# Antibody substitutions against a Streptomyces carrier domain-containing protein

Target, a carrier domain-containing protein from Streptomyces: MRHTDDGPAAPTAALEDLVRERLAERVGRDLARSITREDKFFELGIDSLDIVTVLATLERECAVERIADGELWDVADSVGALVRHLSEHGRLPGEAR

Starting antibody Fv, with heavy (H:) and light (L:) chains each numbered sequentially: VH: EVQLVESGGGLVQPGGSLRLSCAASGFSIEDYSIHWVRQAPGKGLEWVAATLAELDFTTYADSVKGRFTISADTSKNTAYLQMNSLRAEDTAVYYCARALSPDTTYFAYWGQGTLVTVSS VL: DIQMTQSPSSLSASVGDRVTITCRASQSIGNNLAWYQQKPGKAPKLLIYSASTLQSGVPSRFSGSRSGTDFTLTISSLQPEDFATYYCQQISFPHTFGQGTKVEIK

Folding the sequences together gives this model.
Amino acid sequence: MRHTDDGPAAPTAALEDLVRERLAERVGRDLARSITREDKFFELGIDSLDIVTVLATLERECAVERIADGELWDVADSVGALVRHLSEHGRLPGEAR
Amino acid sequence: EVQLVESGGGLVQPGGSLRLSCAASGFSIEDYSIHWVRQAPGKGLEWVAATLAELDFTTYADSVKGRFTISADTSKNTAYLQMNSLRAEDTAVYYCARALSPDTTYFAYWGQGTLVTVSS
Amino acid sequence: DIQMTQSPSSLSASVGDRVTITCRASQSIGNNLAWYQQKPGKAPKLLIYSASTLQSGVPSRFSGSRSGTDFTLTISSLQPEDFATYYCQQISFPHTFGQGTKVEIK
């Protein structure tokens, strides 16, 4: 009975790709590709609707609970923050159920 | 043609409740953010609440949090504002507004408003 | 919350005048700003979105610009139908409006 399966996925890199993909759907591919992990969204003119939309999609895809309004900017103010939050609390789509 | 029609305004005593409706036509309310914006007599505009029905997301101005609830019934293409624990400062014309596009919250379409008066 | 400081609160002008109204945001908002016109008894009308883009059907005498957190609505040659109250709005949640500028006949 050998165990399998917990493939060595690179969750942080895969999560970053997913975050950028969902961000690109809102703000365009060029901006989503060029943002560093540390850039703050509000300094780039990315608005709260963009962030909420991206986050709602990621919550569903990564099985993460809805973030409370008061905590939103702690976990959703940059690409890096989103990736960290998802890696700590979620799962990459298509992994184990 | 995009249209928004508010209803349900009226006179209510402080502490009372009222439910406003925003009937939409010419688009599906599931596809756009729907907002309530109010204007007290002789005063400026104040955003009150928004619903993004597709995302199951709602958000409120601090002045109404805990007292007002925005909701949407996509089968009736109608948004609602349930207002509880009303105060004199809630007296205003309440507008329903739709965003310009699914991706923005610029208010391109507005109803004609419904008056809510909170008075002893 | 992002505060929008609009000035002046009112102004008097004559037909043909150049009118300038400003809003300042309490923090950077990029180009995420709209301008609205409101006439008595009517709902607001969107004039400008994304700081400088004219909404369809809005006369070209209206323009918007941004410098940092300062935003300007300009009416290049005021017409009789432009006497109204004007509001700016930032579009992050929670949305906030400036307090309004009433443009009156001199």

All structures and outcomes here are computed predictions, and none has been measured in the laboratory.

## 1. H:F57G, H:D103F and H:T104I

Q: Following H:F57G, H:D103F and H:T104I, how does binding compare with the starting design, the first baseline?

A: It is predicted to be far worse. In the baseline, H:F57 in CDR-H2 rests against target V52, while in CDR-H3, H:D103 forms a salt bridge with target R26 and H:T104 grazes target L49. The variant cannot be placed reliably on the target, and no single substitution can be blamed.

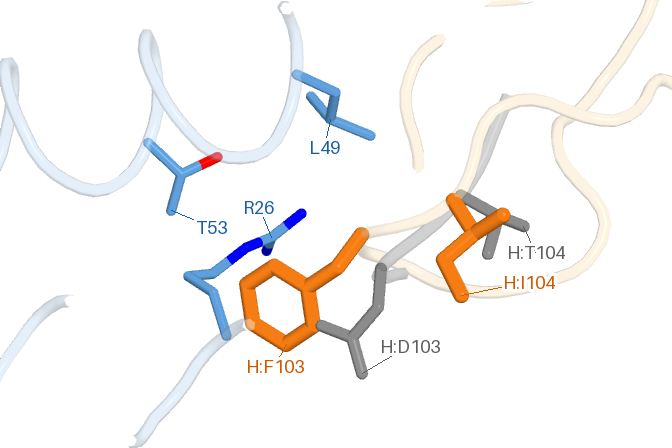
H:D103F and H:T104I overlaid on the baseline pose, with old side chains gray, new ones orange, and target R26, L49 and T53 blue. The close-ups each come from a single predicted structure, whose polar contacts are dashed; the text counts only contacts that most of the models share.

## 2. H:D103N

Q: Is binding diminished in the H:D103N variant?

A: Yes, predicted binding is diminished. Asparagine keeps roughly the shape of aspartate but lacks the charge that pairs with target R26. Losing that salt bridge is a plausible cause, though the variant's own contacts are uncertain.

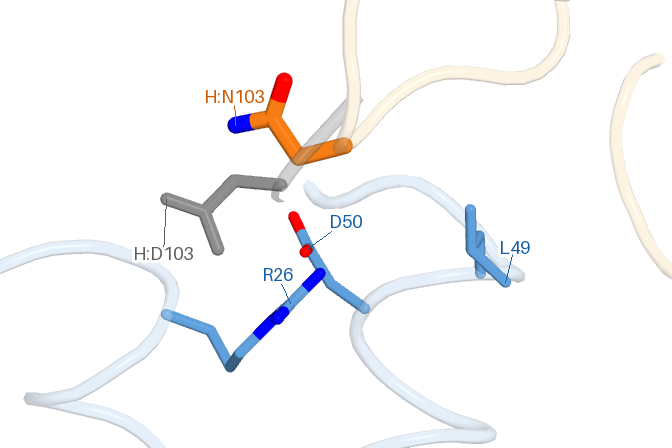
H:D103N near target R26, L49 and D50.

## 3. H:D103G

Q: Would the antibody bind better or worse after H:D103G?

A: Worse, according to the prediction, and without a dependable binding position. Glycine leaves no side chain to meet target R26, and it may also make CDR-H3 more flexible.

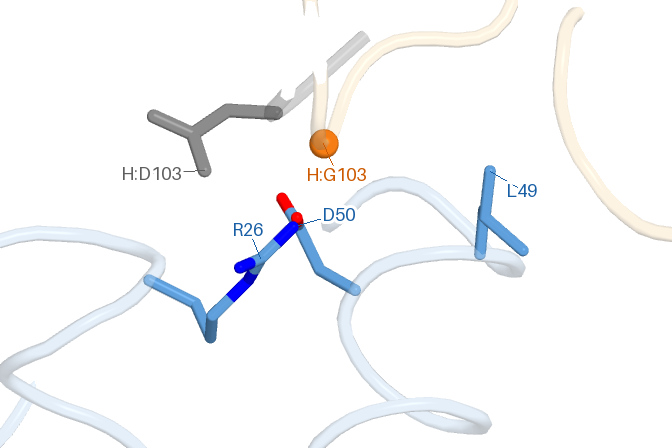
H:D103G with target R26, L49 and D50.

## 4. H:T104W

Q: True or false: H:T104W makes the antibody a weaker binder.

A: True, it is predicted to become far weaker. The small threonine only brushes target L49, and with tryptophan no trustworthy complex emerges. A light contact need not mean spare room, and the large ring may crowd the target or its own loop.

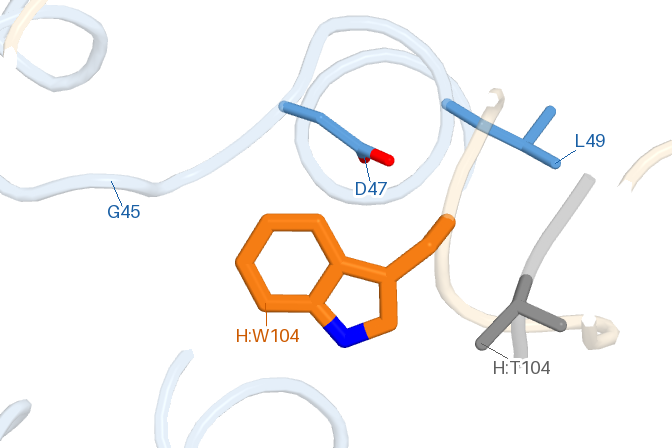
H:T104W beside target G45, D47 and L49.

## 5. L:N32Y

Q: L:N32Y would impair recognition of the target. True?

A: True, modelled recognition is severely impaired. L:N32 in CDR-L1 hydrogen-bonds to the backbone of target G45, a job suited to a compact amide. Tyrosine may be awkwardly large here, but the variant's placement is too uncertain to show how.

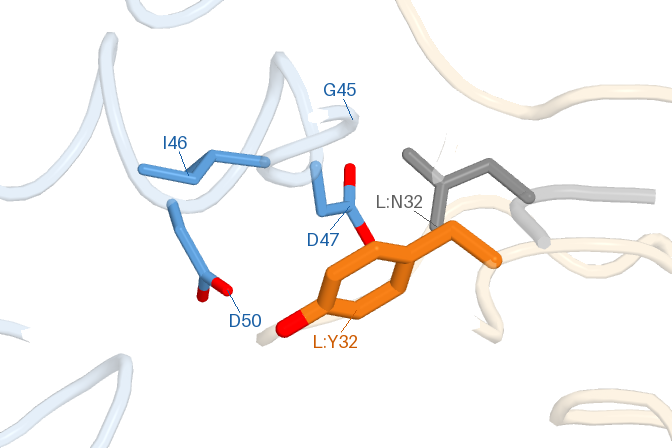
L:N32Y near target G45, I46, D47 and D50.

## 6. H:D103Q

Q: Would you expect H:D103Q to help the antibody engage the target?

A: No, predicted engagement is about the same, so the baseline stays. The salt bridge gives way to faint contacts with target R26, D47 and L49. A negative charge therefore seems dispensable here. Glutamine's extra length may let it reach the target in a way that asparagine and glycine cannot.

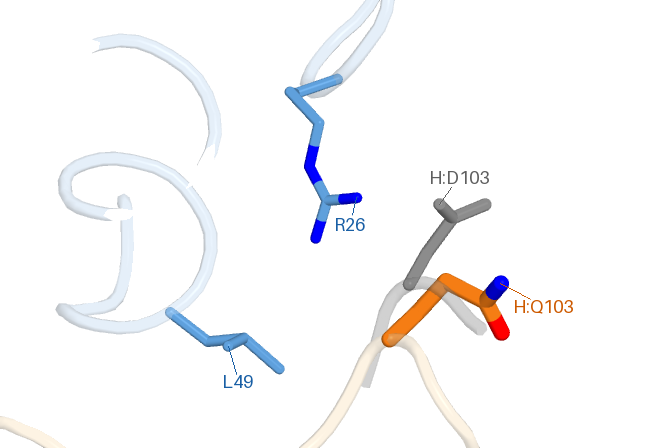
H:D103Q with target R26 and L49.

## 7. H:L52I

Q: Following H:L52I, how does the antibody compare with the baseline?

A: It is predicted to bind better, and becomes the new baseline. Both side chains at this CDR-H2 position lie against target L49. Elsewhere, L:S92 gains contact with target F42, while H:L55 loses contact with target A56. Isoleucine stays hydrophobic but branches closer to the backbone, which may subtly adjust how the two proteins sit together.

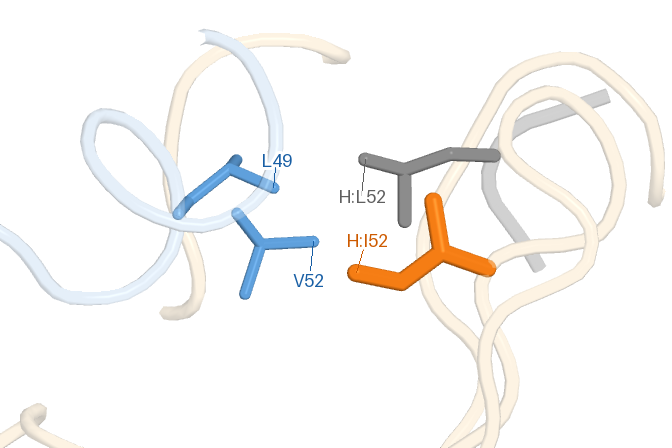
H:L52I beside target L49 and V52.

## 8. L:N32Y on the H:L52I baseline

Q: Is binding diminished by L:N32Y now that H:I52 is present?

A: Yes, computed binding is diminished. Tyrosine keeps the hydrogen bond to the target G45 backbone and presses against target G45, I46 and D47. L:I2 and L:I29 also reach target F42, and H:L55 regains target A56.

However, target D69 loses its hydrogen bond with H:T59 and its salt bridge with H:K65, and L:S28 leaves target E43. The ring may shift the interface at a cost that the added packing does not repay.

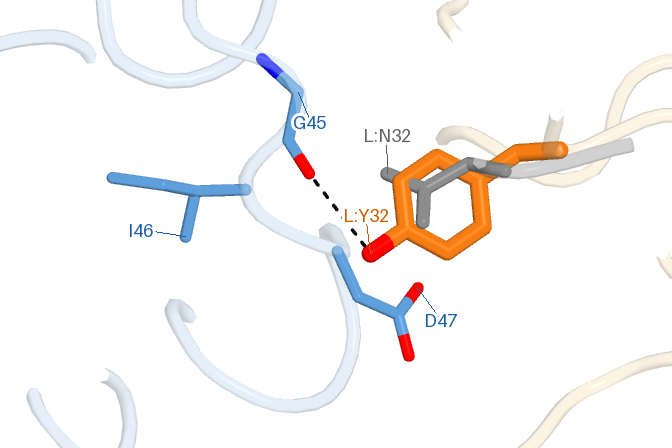
L:N32Y with target G45, I46 and D47.

## 9. H:P102Y, H:T104M and H:T105N

Q: Would binding be better or worse after H:P102Y, H:T104M and H:T105N?

A: Far worse, the prediction suggests, with no credible bound arrangement. In the baseline, H:T105 sits against target L49, H:P102 skims that same leucine, and H:T104 lightly touches target D47 and L49. Losing proline's rigidity, adding bulk and putting an amide beside a leucine could each hurt CDR-H3, but their effects cannot be separated.

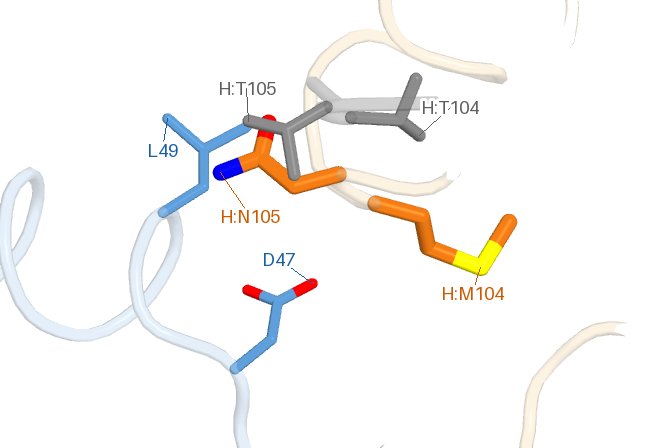
H:T105N and H:T104M near target D47 and L49.

## 10. H:I52Y, L:I91V and L:S92R

Q: True or false: H:I52Y, L:I91V and L:S92R together weaken binding.

A: True, predicted binding becomes far weaker. In the baseline, H:I52 meets target L49. In CDR-L3, L:I91 lies against target D47, and L:S92 contacts target F42 and hydrogen-bonds to target S48. Tyrosine and arginine may overfill their sites while valine trims a contact, but without a reliable complex the cause remains open.

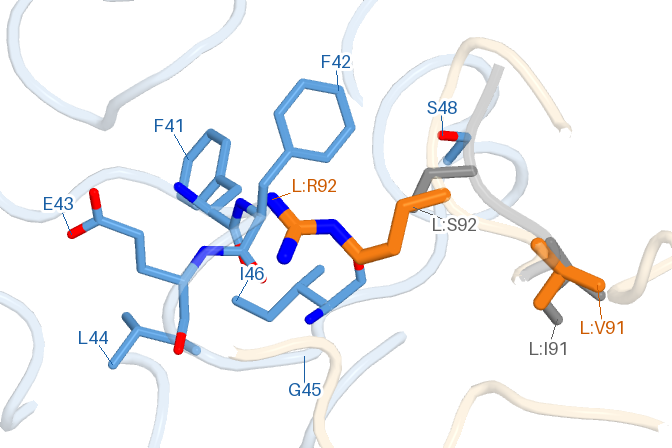
L:S92R and L:I91V overlaid on the baseline pose, with target residues including F42, G45, I46 and S48.

## 11. L:N32D

Q: L:N32D would impair recognition of the target. Is that true?

A: Yes, recognition is expected to suffer greatly, and the variant's position is unresolved. Aspartate matches asparagine in size but lacks its hydrogen-bond donor, which may cost the bond to the target G45 backbone. Its negative charge could also repel nearby target D47.

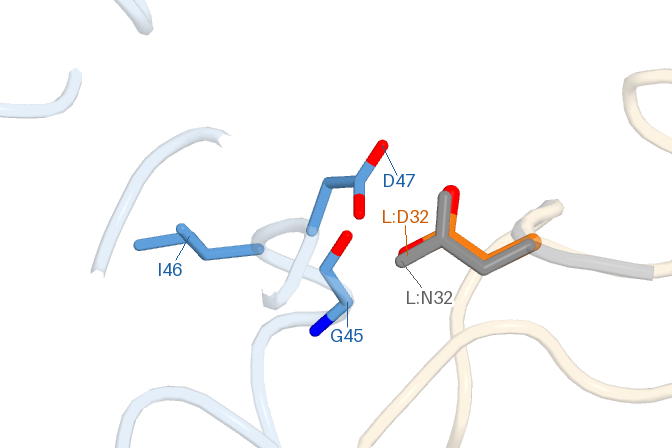
L:N32D overlaid on the baseline pose beside target G45, I46 and D47.

## 12. L:S92N

Q: Would you expect L:S92N to help engagement?

A: Yes, it is predicted to help, and it joins the baseline. Asparagine keeps serine's contact with target F42, and its hydrogen bond to target S48 goes to the backbone. H:L55 recovers target A56, although H:T59 and H:K65 lose their links to target D69. The longer amide may anchor CDR-L3 more effectively to the target's main chain.

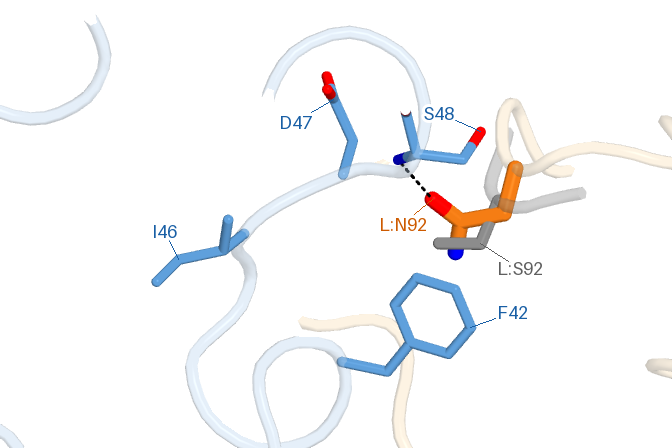
L:S92N with target F42, I46, D47 and S48.

## 13. H:F57N

Q: Following H:F57N, how does binding compare with the baseline?

A: Modelled binding is far worse, and no convincing complex forms. The phenylalanine ring covers target V52, a nonpolar contact that a small polar amide is poorly suited to replace. Losing this ring may also have contributed to the outcome of variant 1.

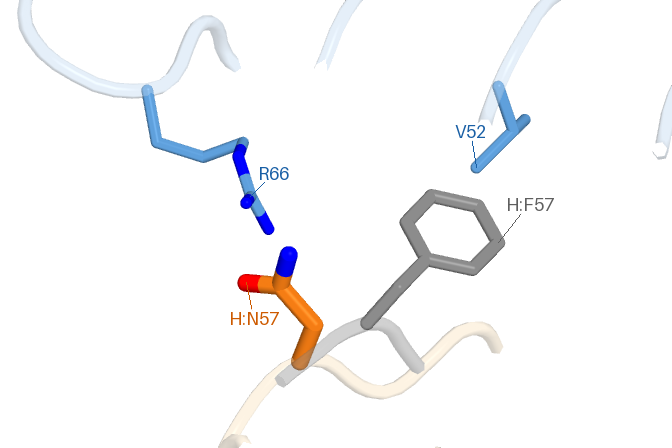
H:F57N overlaid on the baseline pose near target V52 and R66.

## 14. H:T105L and L:G30A

Q: Is binding diminished in the variant with H:T105L and L:G30A?

A: No, predicted binding is enhanced, and both substitutions are carried forward. H:L105 lies against target S48 as well as L49, which threonine already met. L:A30 adds target L44 to glycine's glancing contacts with target F42 and G45. The links from H:T59 and H:K65 to target D69 return, while L:F93 loses target V52.

Leucine plausibly makes a better hydrophobic partner for target L49, but neither substitution is tested alone.

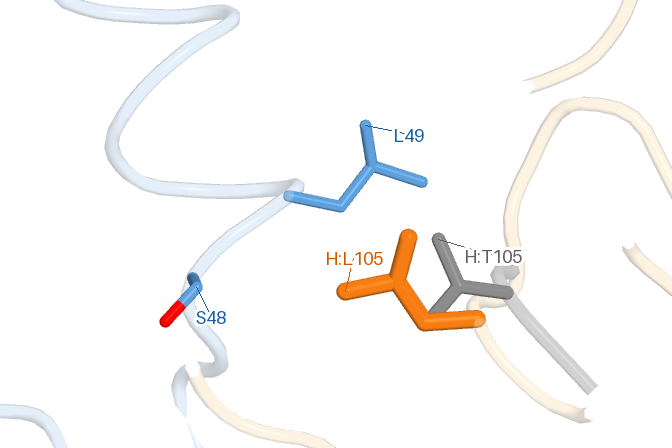
H:T105L beside target S48 and L49.

## 15. H:L105I and L:N92S

Q: Would the antibody bind better or worse after H:L105I and L:N92S?

A: Far worse, by prediction. H:I105 keeps target L49 but loses S48. L:S92 keeps target F42 but gives up the contact with D47 and the hydrogen bond to the S48 backbone.

The hydrogen bonds from L:N32 to target G45 and from the L:F93 backbone to target S48 also disappear. In exchange, the L:I91 backbone bonds to target S48, and L:F93 regains target V52. Together, these modest substitutions appear to disturb the network around target S48.

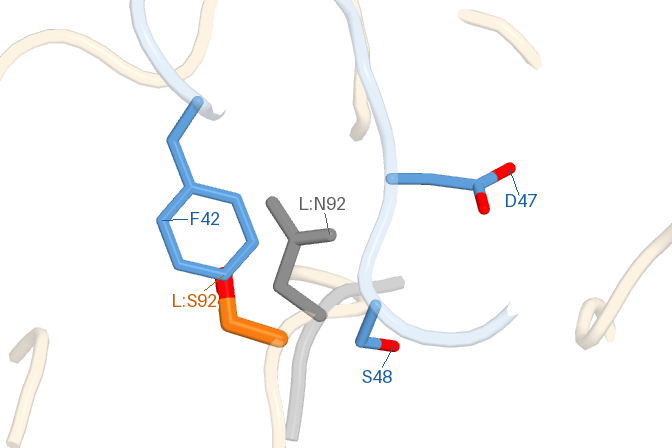
L:N92S with target F42, D47 and S48.

## 16. H:S101T, H:A108G and L:L33V

Q: True or false: H:S101T, H:A108G and L:L33V make a weaker binder.

A: False, it is predicted to be stronger, and all three enter the baseline. None of these positions in CDR-H3 and CDR-L1 touches the target consistently, before or after, so contacts do not explain the gain. An indirect effect on loop shape is possible.

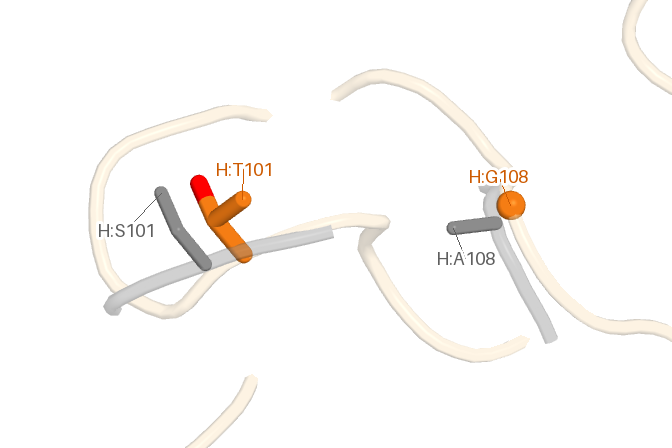
H:S101T and H:A108G, with no target residue close enough to draw.

## 17. H:F107L

Q: H:F107L would impair recognition of the target. True?

A: Not true; predicted recognition stays about level, and the baseline is kept. Neither side chain at this CDR-H3 position makes lasting contact with the target, and leucine may adequately fill the ring's hydrophobic role within the antibody.

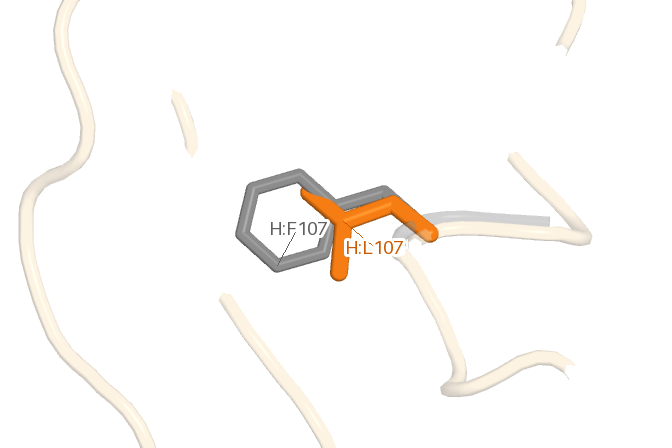
H:F107L, with no target residue near enough to show.

## 18. L:Q27L

Q: Would you expect L:Q27L to help the antibody engage the target?

A: No, computed engagement is essentially unaffected, and the substitution is not adopted. This CDR-L1 glutamine only grazes target F42 and E43, and leucine makes no persistent contact. Those peripheral touches seem to contribute little.

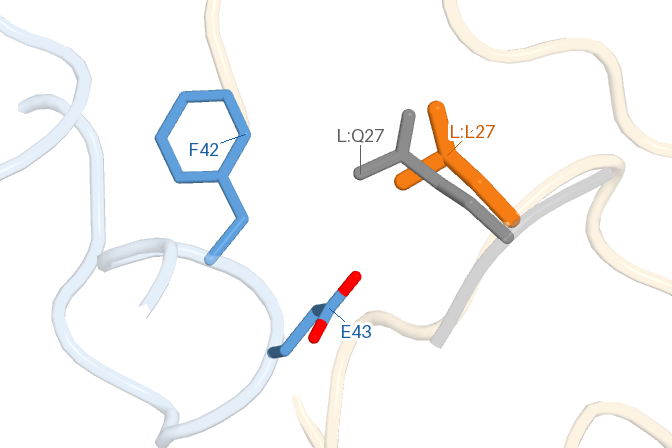
L:Q27L near target F42 and E43.

## What the predictions favor

The best design is variant 16, predicted to bind far better than the start, with a confidently modelled interface. It carries H:L52I, H:S101T, H:T105L, H:A108G, L:G30A, L:L33V and L:S92N.

Final sequence: VH: EVQLVESGGGLVQPGGSLRLSCAASGFSIEDYSIHWVRQAPGKGLEWVAATIAELDFTTYADSVKGRFTISADTSKNTAYLQMNSLRAEDTAVYYCARALTPDTLYFGYWGQGTLVTVSS VL: DIQMTQSPSSLSASVGDRVTITCRASQSIANNVAWYQQKPGKAPKLLIYSASTLQSGVPSRFSGSRSGTDFTLTISSLQPEDFATYYCQQINFPHTFGQGTKVEIK

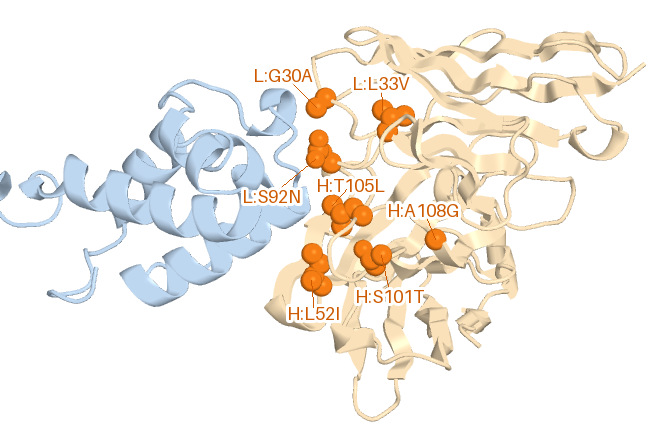
The final complex, with the target pale blue, the binder pale orange and side chains that differ from the start as orange spheres.

Around target L49 and V52, the predictions favor hydrophobic side chains of particular shapes. H:F57 covers target V52 and L72, H:L55 meets V52 and T53, and H:L105 meets S48 and L49. Isoleucine is preferred to leucine at H:52, although it is not among the main final contacts.

Along the target backbone, they favor compact neutral amides: L:N32 for G45 and L:N92 for S48. Nearby, L:I91 lies against target D47, and L:F93 contacts target S48 and W73. Further polar links join the H:L55 and H:D56 backbones to target R66, and H:T59, H:K65 and the H:Y60 backbone to target D69. H:D103 pairs with target R26, though glutamine does about as well in the starting design.

The predictions argue against tyrosine or aspartate at L:32, asparagine at H:57, asparagine or glycine at H:103, and tryptophan at H:104. They also disfavor the combinations that put bulky residues into the contacting loops or disturb the hydrogen bonds around target S48.